Tuning a minibinder against an FGGY carbohydrate kinase domain

The starting design was a minibinder of 66 residues that laid its first strand alongside a strand of its target, a carbohydrate kinase FGGY C-terminal domain-containing protein from Actinomycetes. Every structure and binding change described here came from a computer model judging predicted interfaces, and none was measured.

Target sequence, possibly one domain of the protein: MSDAALLELAATVPPGSDGLVMLPFLLAERAPLWDPTLTGAVIGIQHSHTRGHFVRAVVEGVALQLWTIVDALDAVTPVTSARATGGVFRSRVWRDVMAGVLGRPLTVTGGAEGSALGAAALGLVAVGRASSPRDGLDALAPGLRESGEVVAVSEGDRTAYETARRRIPTLLDSYAVVRDLFDVPSRDAD

Starting binder sequence: SRYVELMRFEFELKDYPPAFAAPGFEVEDIGPIRRRRSPSGRIVIDPGRRDDGVPVATISFRAPAN

In silico complex, binder last:
């Protein structure tokens, strides 16, 4: 099954993944692993959980890890805007979950369809309907250029992730205790 | 490089961060910025400035190329 098909399954699962929680660094952040003690966790597995639930829980787990960092920054000085770049943001699930978990609008740049839109913009120039590739892109996708697309947070998503945000510090602390029971050295970022 | 950037985030900040005093975080003074360590590991907080002078914090998630 392709990554796109798995993300489509995840899109059918409600925010919060029906209680399935993935603690990060298992699937989405595996760079540069020469530390054999790096582990993740999956908590709250139920018989009713599907592949879609697991995929969505991974996306939510990554977003929650980012949120802990943003929350720590915001406690020191207000975070006034959030921008994201990356190929993963071609996925609506990645965009919506990230904005919902962060609890704030997210401006996505360099996302999907950029090359397809670029080709169409060049076509407009070639047929005389635009003066430049930039003008062609502005005509095809107003506001997409360097300002990016703003992913809004629905009130439903904001509310759905309040519990996840509230509990994640406790889950991370508890996981650290469980990991220490196996005499495994704590992970340090190198 | 053998690493691929999966996603990068830029967070605009109102001001350069003052001295960090958040509970549960270890603070390291490394010049004009401070690193903070979360309970789950080391976190580097590295506020930079854009050409227009706006303070930003950049966070990057990377993975091996294959």
């Amino acid at each position: 099954m392709s990554d796109a098909a798995l993300l489509e399954l995840a899109a059918t699962v409600p925010p919060g993944s029906d209680g399935l929680v993935m603690l990060p660094f298992l699937l989405a952040e595996r760079a540069p692993l020469w530390d054999p003690t790096l582990t993740g966790a999956v908590i709250g597995i139920q018989h009713s959980h599907t592949r879609g639930h697991f995929v969505r829980a991974v996306v939510e787990g990554v977003a929650l890890q980012l949120w802990t960092i943003v929350d720590a920054l915001d406690a020191v000085t207000p975070v006034t805007s959030a921008r994201a770049t990356g190929g993963v943001f071609r996925s609506r699930v990645w965009r919506d979950v990230m904005a919902g978990v962060l609890g704030r609008p997210l401006t996505v740049t360099g996302g999907a369809e950029g090359s397809a839109l670029g080709a169409a913009a060049l076509g407009l120039v070639a047929v005389g309907r635009a003066s430049s590739p930039r003008d062609g892109l502005d005509a095809l996708a107003p506001g997409l250029r360097e300002s990016g697309e703003v992913v809004a947070v629905s009130e439903g998503d904001r509310t759905a992730y309040e519990t996840a945000r509230r509990r994640i510090p406790t889950l991370l602390d508890s996981y650290a205790v469980v990991r220490d029971l196996f005499d495994v050295p704590s992970r340090d970022a190198d | 490089s053998r690493y691929v950037e999966l996603m990068r985030f830029e967070f605009e900040l109102k001001d350069y961060p003052p001295a960090f005093a958040a509970p549960g975080f270890e603070v390291e003074d490394i010049g004009p910025i401070r690193r903070r360590r979360s309970p789950s590991g080391r976190i580097v907080i590295d506020p930079g400035r854009r050409d227009d002078g706006v303070p930003v914090a950049t966070i990057s998630f990377r993975a091996p190329a294959n």

Binder Arg8, Glu10, Glu12 and Lys14 formed backbone hydrogen bonds with the target segment from Pro78 to Thr85. Side chains along a strand point in alternate directions, and the intervening Met7, Phe9, Phe11 and Leu13 faced a hydrophobic target surface that included Leu66, Val70, Val79 and Phe89. From the binder's fourth strand, Ala57, Ile59 and Phe61 covered the target helix bearing Leu66, Ile69 and Leu73. Each mutant was compared with the baseline, meaning the best design up to that point, and only improvements were carried forward.

The first mutant, P64E, left predicted affinity about the same. Binder Pro64, in the fourth strand, had rested against target Ala31, whereas the glutamate found no lasting partner and the binder shifted. That small contact appeared dispensable, but nothing was gained, so proline stayed.

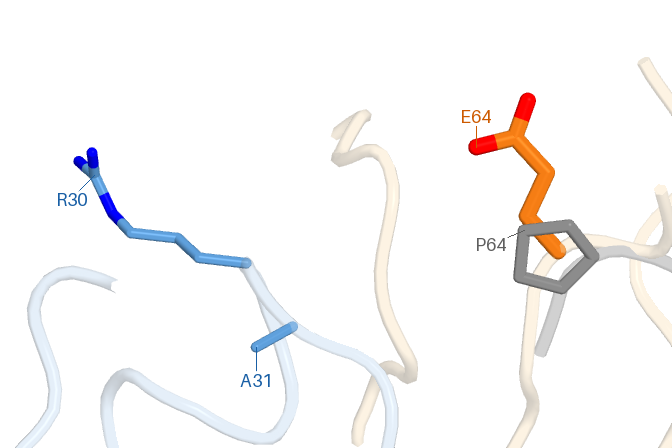
P64E near target Arg30 and Ala31, with the old side chain in gray, the new one in orange and target residues in blue. Only one of the repeated predictions is pictured each time, with dashes for its possible hydrogen bonds; some don't hold up in repeat predictions, and the text doesn't count them.

With D15A, the modelled interaction got stronger. Both aspartate and alanine at this binder loop position hydrogen bonded to target Thr77 through the backbone. The binder moved, bringing its Arg50 near the similarly charged target Arg83, which would hardly be expected to help. Removing a carboxylate from the interface edge may have been favorable, but the contacts did not explain the gain. Ala15 entered the baseline.

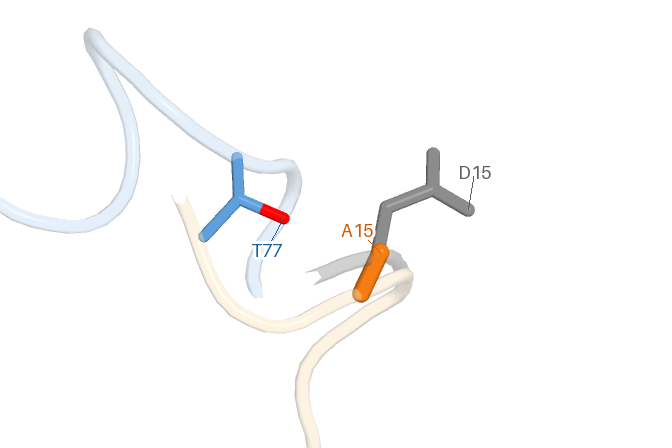
D15A beside target Thr77.

The combination F25Y+P47V+I59V+S60T outperformed that baseline in silico. Binder Val59 kept the isoleucine's contacts with target Leu66 and Ile69 using a smaller side chain. Binder Tyr25, in a loop, only grazed target Gln65 and Ile69, where phenylalanine had sat against Ile69. Strand positions 47 and 60 made no consistent target contact before or after. As the binder resettled, its Arg50 left target Arg83 and its Glu12 stopped leaning on target Ser81. Relief of charge repulsion may have contributed, but no single mutation could be credited. All four were kept.

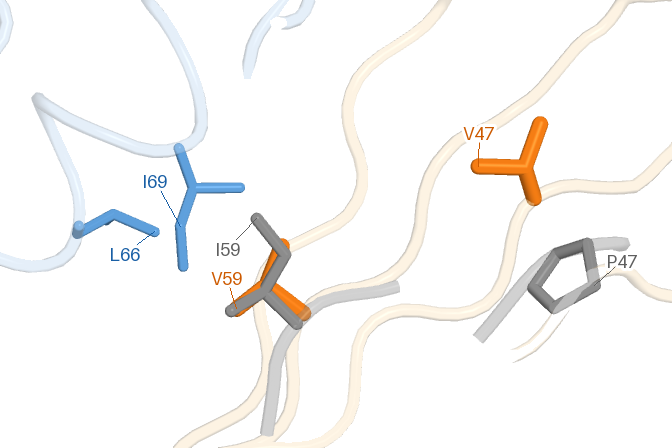
I59V and P47V, with target Leu66 and Ile69.

L13I made no appreciable difference to computed binding. In the binder's first strand, isoleucine met target Thr77 and Val79 just as leucine had, suggesting that this spot accepted either branching pattern. Leu13 remained.

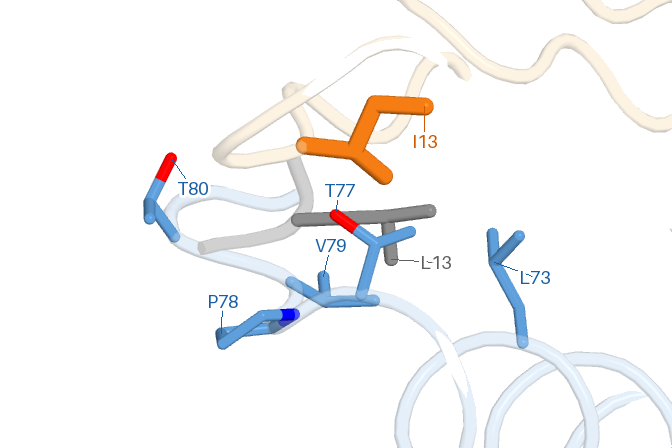
L13I among target Leu73, Thr77, Pro78, Val79 and Thr80.

The predicted effect of Y25W was neutral. Binder Tyr25 had brushed target Gln65 and Ile69, and tryptophan only skimmed Ile69, so the larger ring bought no closer fit. Binder Glu12 regained its contact with target Ser81, but the baseline kept its tyrosine.

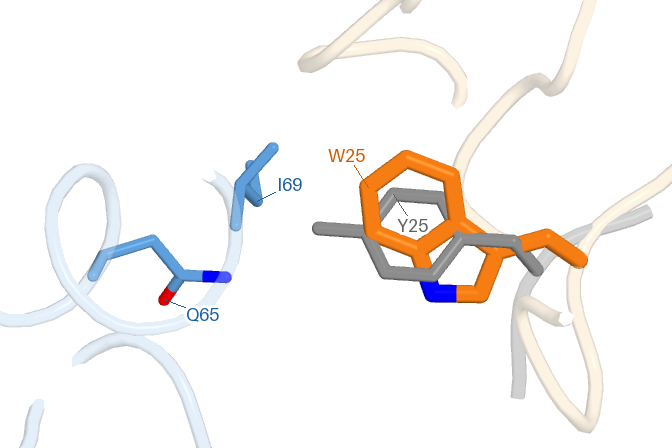
Y25W near target Gln65 and Ile69.

For E10L+P17E+A19P+G24D, predicted affinity was far lower. The binder adopted a different pose, in which position 10 lost its backbone pairing with target Arg83 and the new leucine lay against target Phe25 and Val58. Binder loop positions 17 and 19 left the area of target Val76 for Gln65 and Ile69, respectively, while position 24 stayed out of contact. A hydrophobic residue on the strand's polar face may have encouraged another way of docking, though the loop mutations could equally have been responsible. The set was discarded.

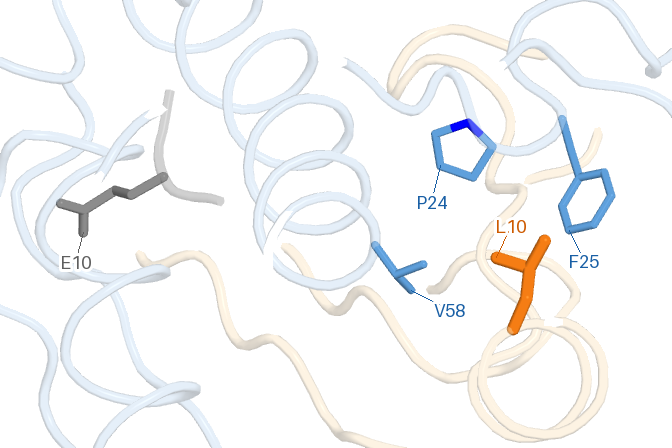
E10L with target Pro24, Phe25 and Val58, the old binder overlaid on the new pose.

F20W performed on a par with the baseline in silico. Binder Phe20 reached from its loop to target Leu73, and tryptophan spread onto Ala72 and Val76 as well. Covering more of the helix brought no computed advantage, and Phe20 was retained.

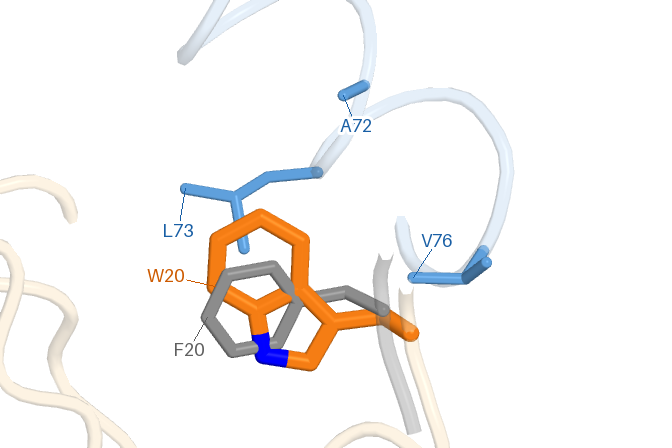
F20W with target Ala72, Leu73 and Val76.

On introducing F9Y, computed binding went down sharply. Binder Phe9 had nestled among target Leu66, Ala84, Phe89 and Met98, but the tyrosine held no stable contact and the binder was displaced. Tyrosine differs only by a hydroxyl, which is costly to bury without a hydrogen bond partner. This nonpolar pocket probably lacked either the room or a partner for it, and the mutation was dropped.

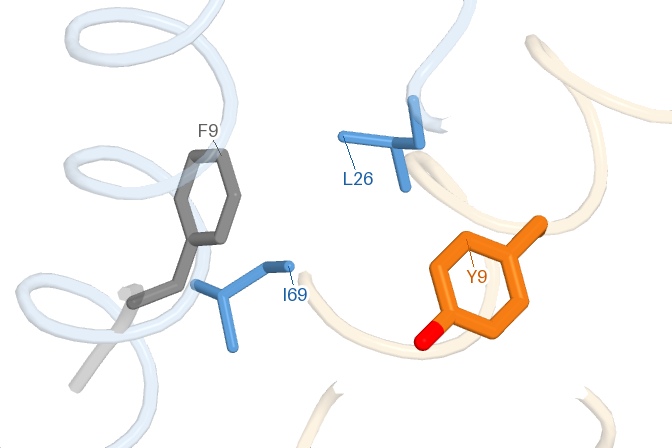
F9Y with target Leu26 and Ile69, the old binder overlaid on the new pose.

F61Y, in the fourth strand, left the modelled interaction essentially unchanged. Binder Tyr61 preserved the ring's contacts with target Val62 and Leu66 and added hydrogen bonds to Gln65 and the Leu66 backbone. Here the hydroxyl found partners, though they may only have repaid the cost of taking it out of water. The baseline kept Phe61.

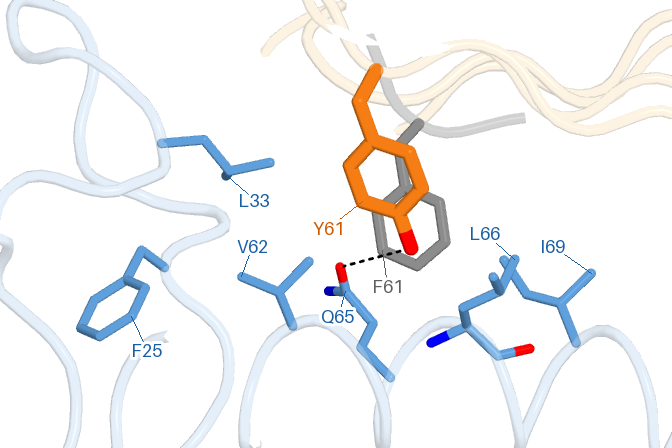
F61Y among target Phe25, Leu33, Val62, Gln65, Leu66 and Ile69.

Predicted affinity held steady with S38N. Neither residue at this binder loop position engaged the target consistently. Elsewhere, the gains included a salt bridge from binder Arg42 to target Asp35 and contact between binder Phe20 and target Val76, while binder Met7 lost touch with target Val88. These changes may have offset one another, and serine stayed.

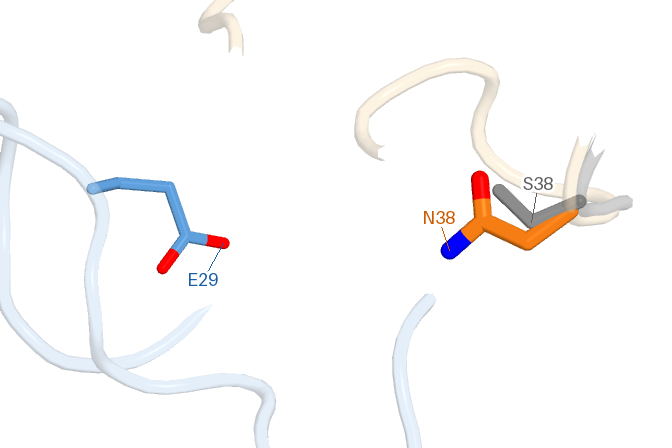
S38N near target Glu29.

Y25L underperformed the baseline in silico and was set aside. Leucine lost the light contacts that binder Tyr25 had made with target Gln65 and Ile69, and the binder changed position. Since tryptophan had been tolerated, an aromatic ring may have helped to support this loop or to reach the helix, although such faint contacts could not settle the matter.

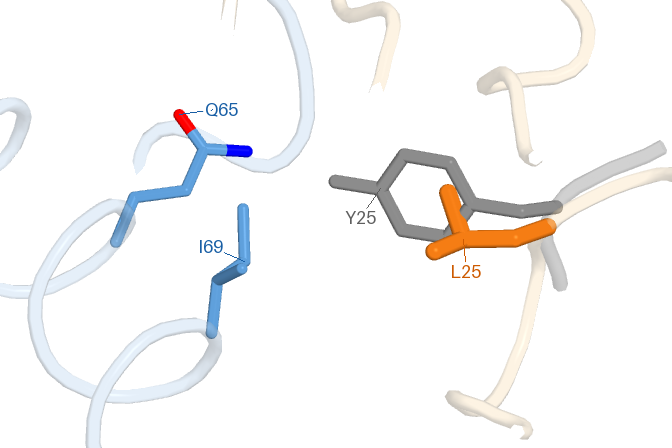
Y25L near target Gln65 and Ile69.

P18E had a positive predicted effect. Binder Pro18 had made no regular target contact, and glutamate only grazed target Val76. Its neighbors in the loop drew closer, however, with Ala19 settling on target Val76 and Phe20 on target Ala72. Proline restricts the backbone, so replacing it plausibly let the loop fit the helix more closely. Glu18 joined the baseline.

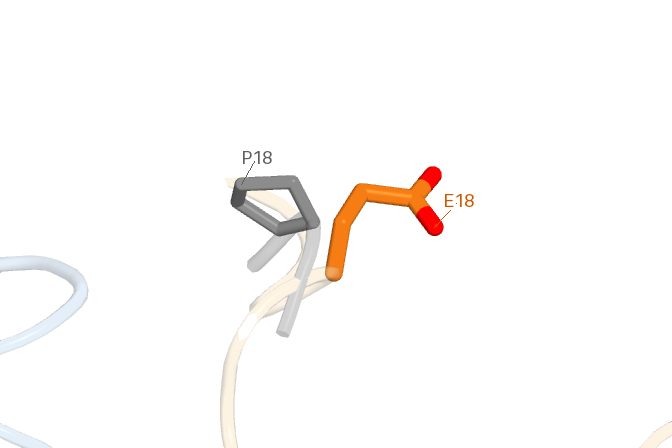
P18E, with no target residue close enough to be drawn.

Against this new baseline, L13F left computed binding level. Binder Phe13 kept the contacts with target Thr77 and Val79 and added Leu73, while binder Ile43 and Phe61 reached target Leu27. In exchange, binder Lys14 and Ala15 lost their backbone hydrogen bonds to target Pro78 and Thr77. The bulkier ring seemed to trade backbone pairing for hydrophobic contact, and it was not adopted.

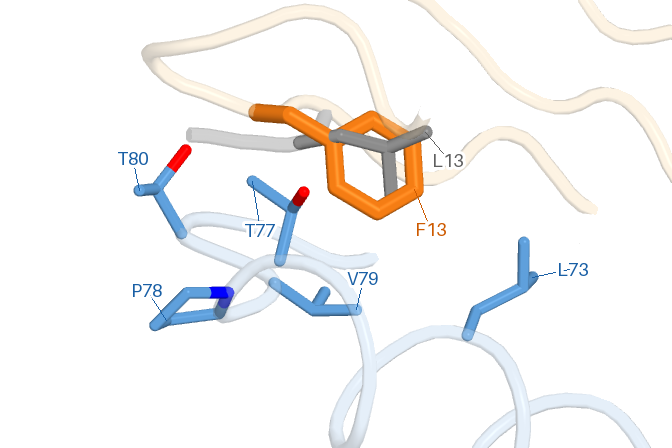
L13F among target Leu73, Thr77, Pro78, Val79 and Thr80.

Y25F, a return to the original residue, gave much the same predicted affinity. Binder Tyr25 by then lightly touched target Glu29 and Ile69, and phenylalanine skimmed Ile69 alone. The hydroxyl thus appeared unnecessary, hinting that F25Y had not driven the earlier combined gain. Tyr25 stayed in place.

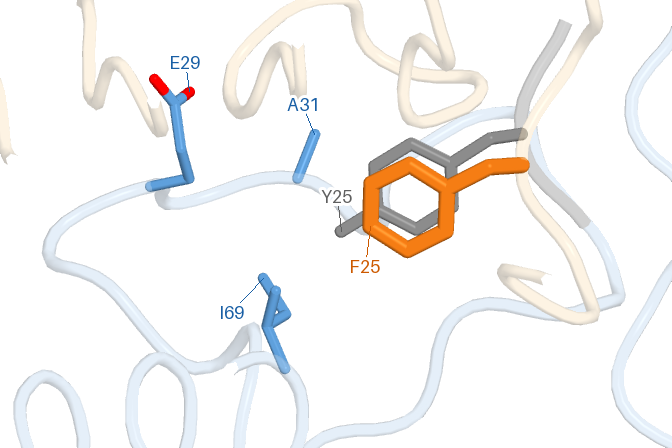
Y25F near target Glu29, Ala31 and Ile69.

With R42V, the modelled interaction was neither clearly stronger nor weaker. Binder Arg42 had reached from a loop to target Leu27, a contact that valine did not maintain, and binder Arg8 came near the similarly charged target Arg134. Neither change seemed to carry much weight, and Arg42 was retained.

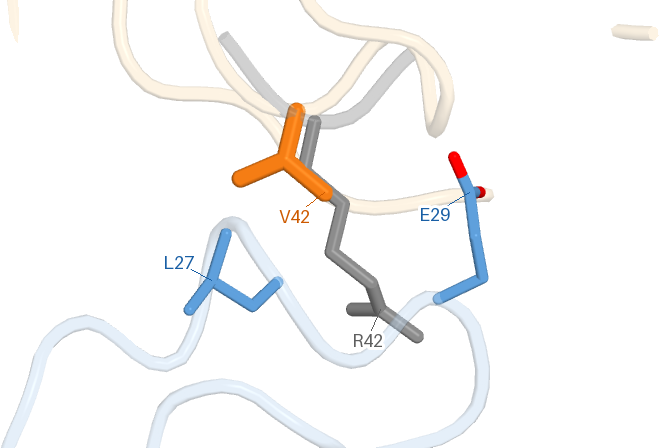
R42V near target Leu27 and Glu29.

The best design overall was the baseline established by P18E, carrying D15A+P18E+F25Y+P47V+I59V+S60T. Its predicted affinity was far higher than that of the starting design, and its interface was modelled with confidence.

Final binder sequence: SRYVELMRFEFELKAYPEAFAAPGYEVEDIGPIRRRRSPSGRIVIDVGRRDDGVPVATVTFRAPAN

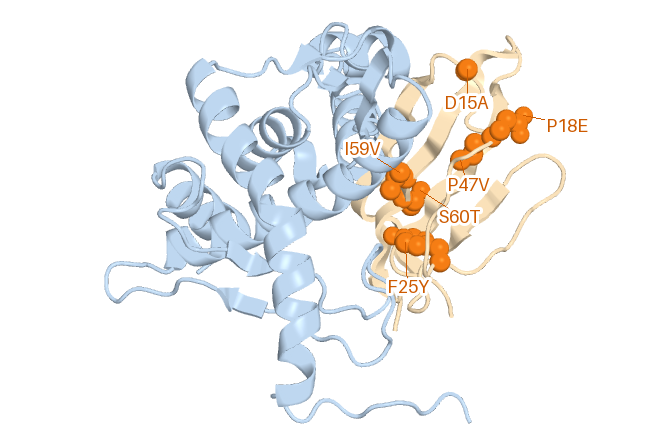
The final complex, with the target in pale blue, the binder in pale orange and side chains that differ from the start as orange spheres.

For this target, the predictions favored a binder strand whose backbone paired with target Pro78 through Thr85, using binder positions 8, 10, 12 and 14. Between them, hydrophobic Met7, Phe9, Phe11 and Leu13 carried the side-chain interface, with isoleucine or phenylalanine also tolerated at 13. The target helix from Val62 to Val76 was suited by nonpolar cover from binder Ala19, Phe20, Ala57, Val59 and Phe61, and larger aromatics at 20 or 61 added nothing. At the polar rim, binder Ser38 and Ser40 hydrogen bonded to target Glu29 in the final model.

In the binder's loops, the predictions preferred alanine to aspartate at 15, glutamate to proline at 18, and an aromatic ring to leucine at 25. They argued most strongly against a hydroxyl on the ring at position 9 and against the combined mutations that pulled the binder away from its strand pairing.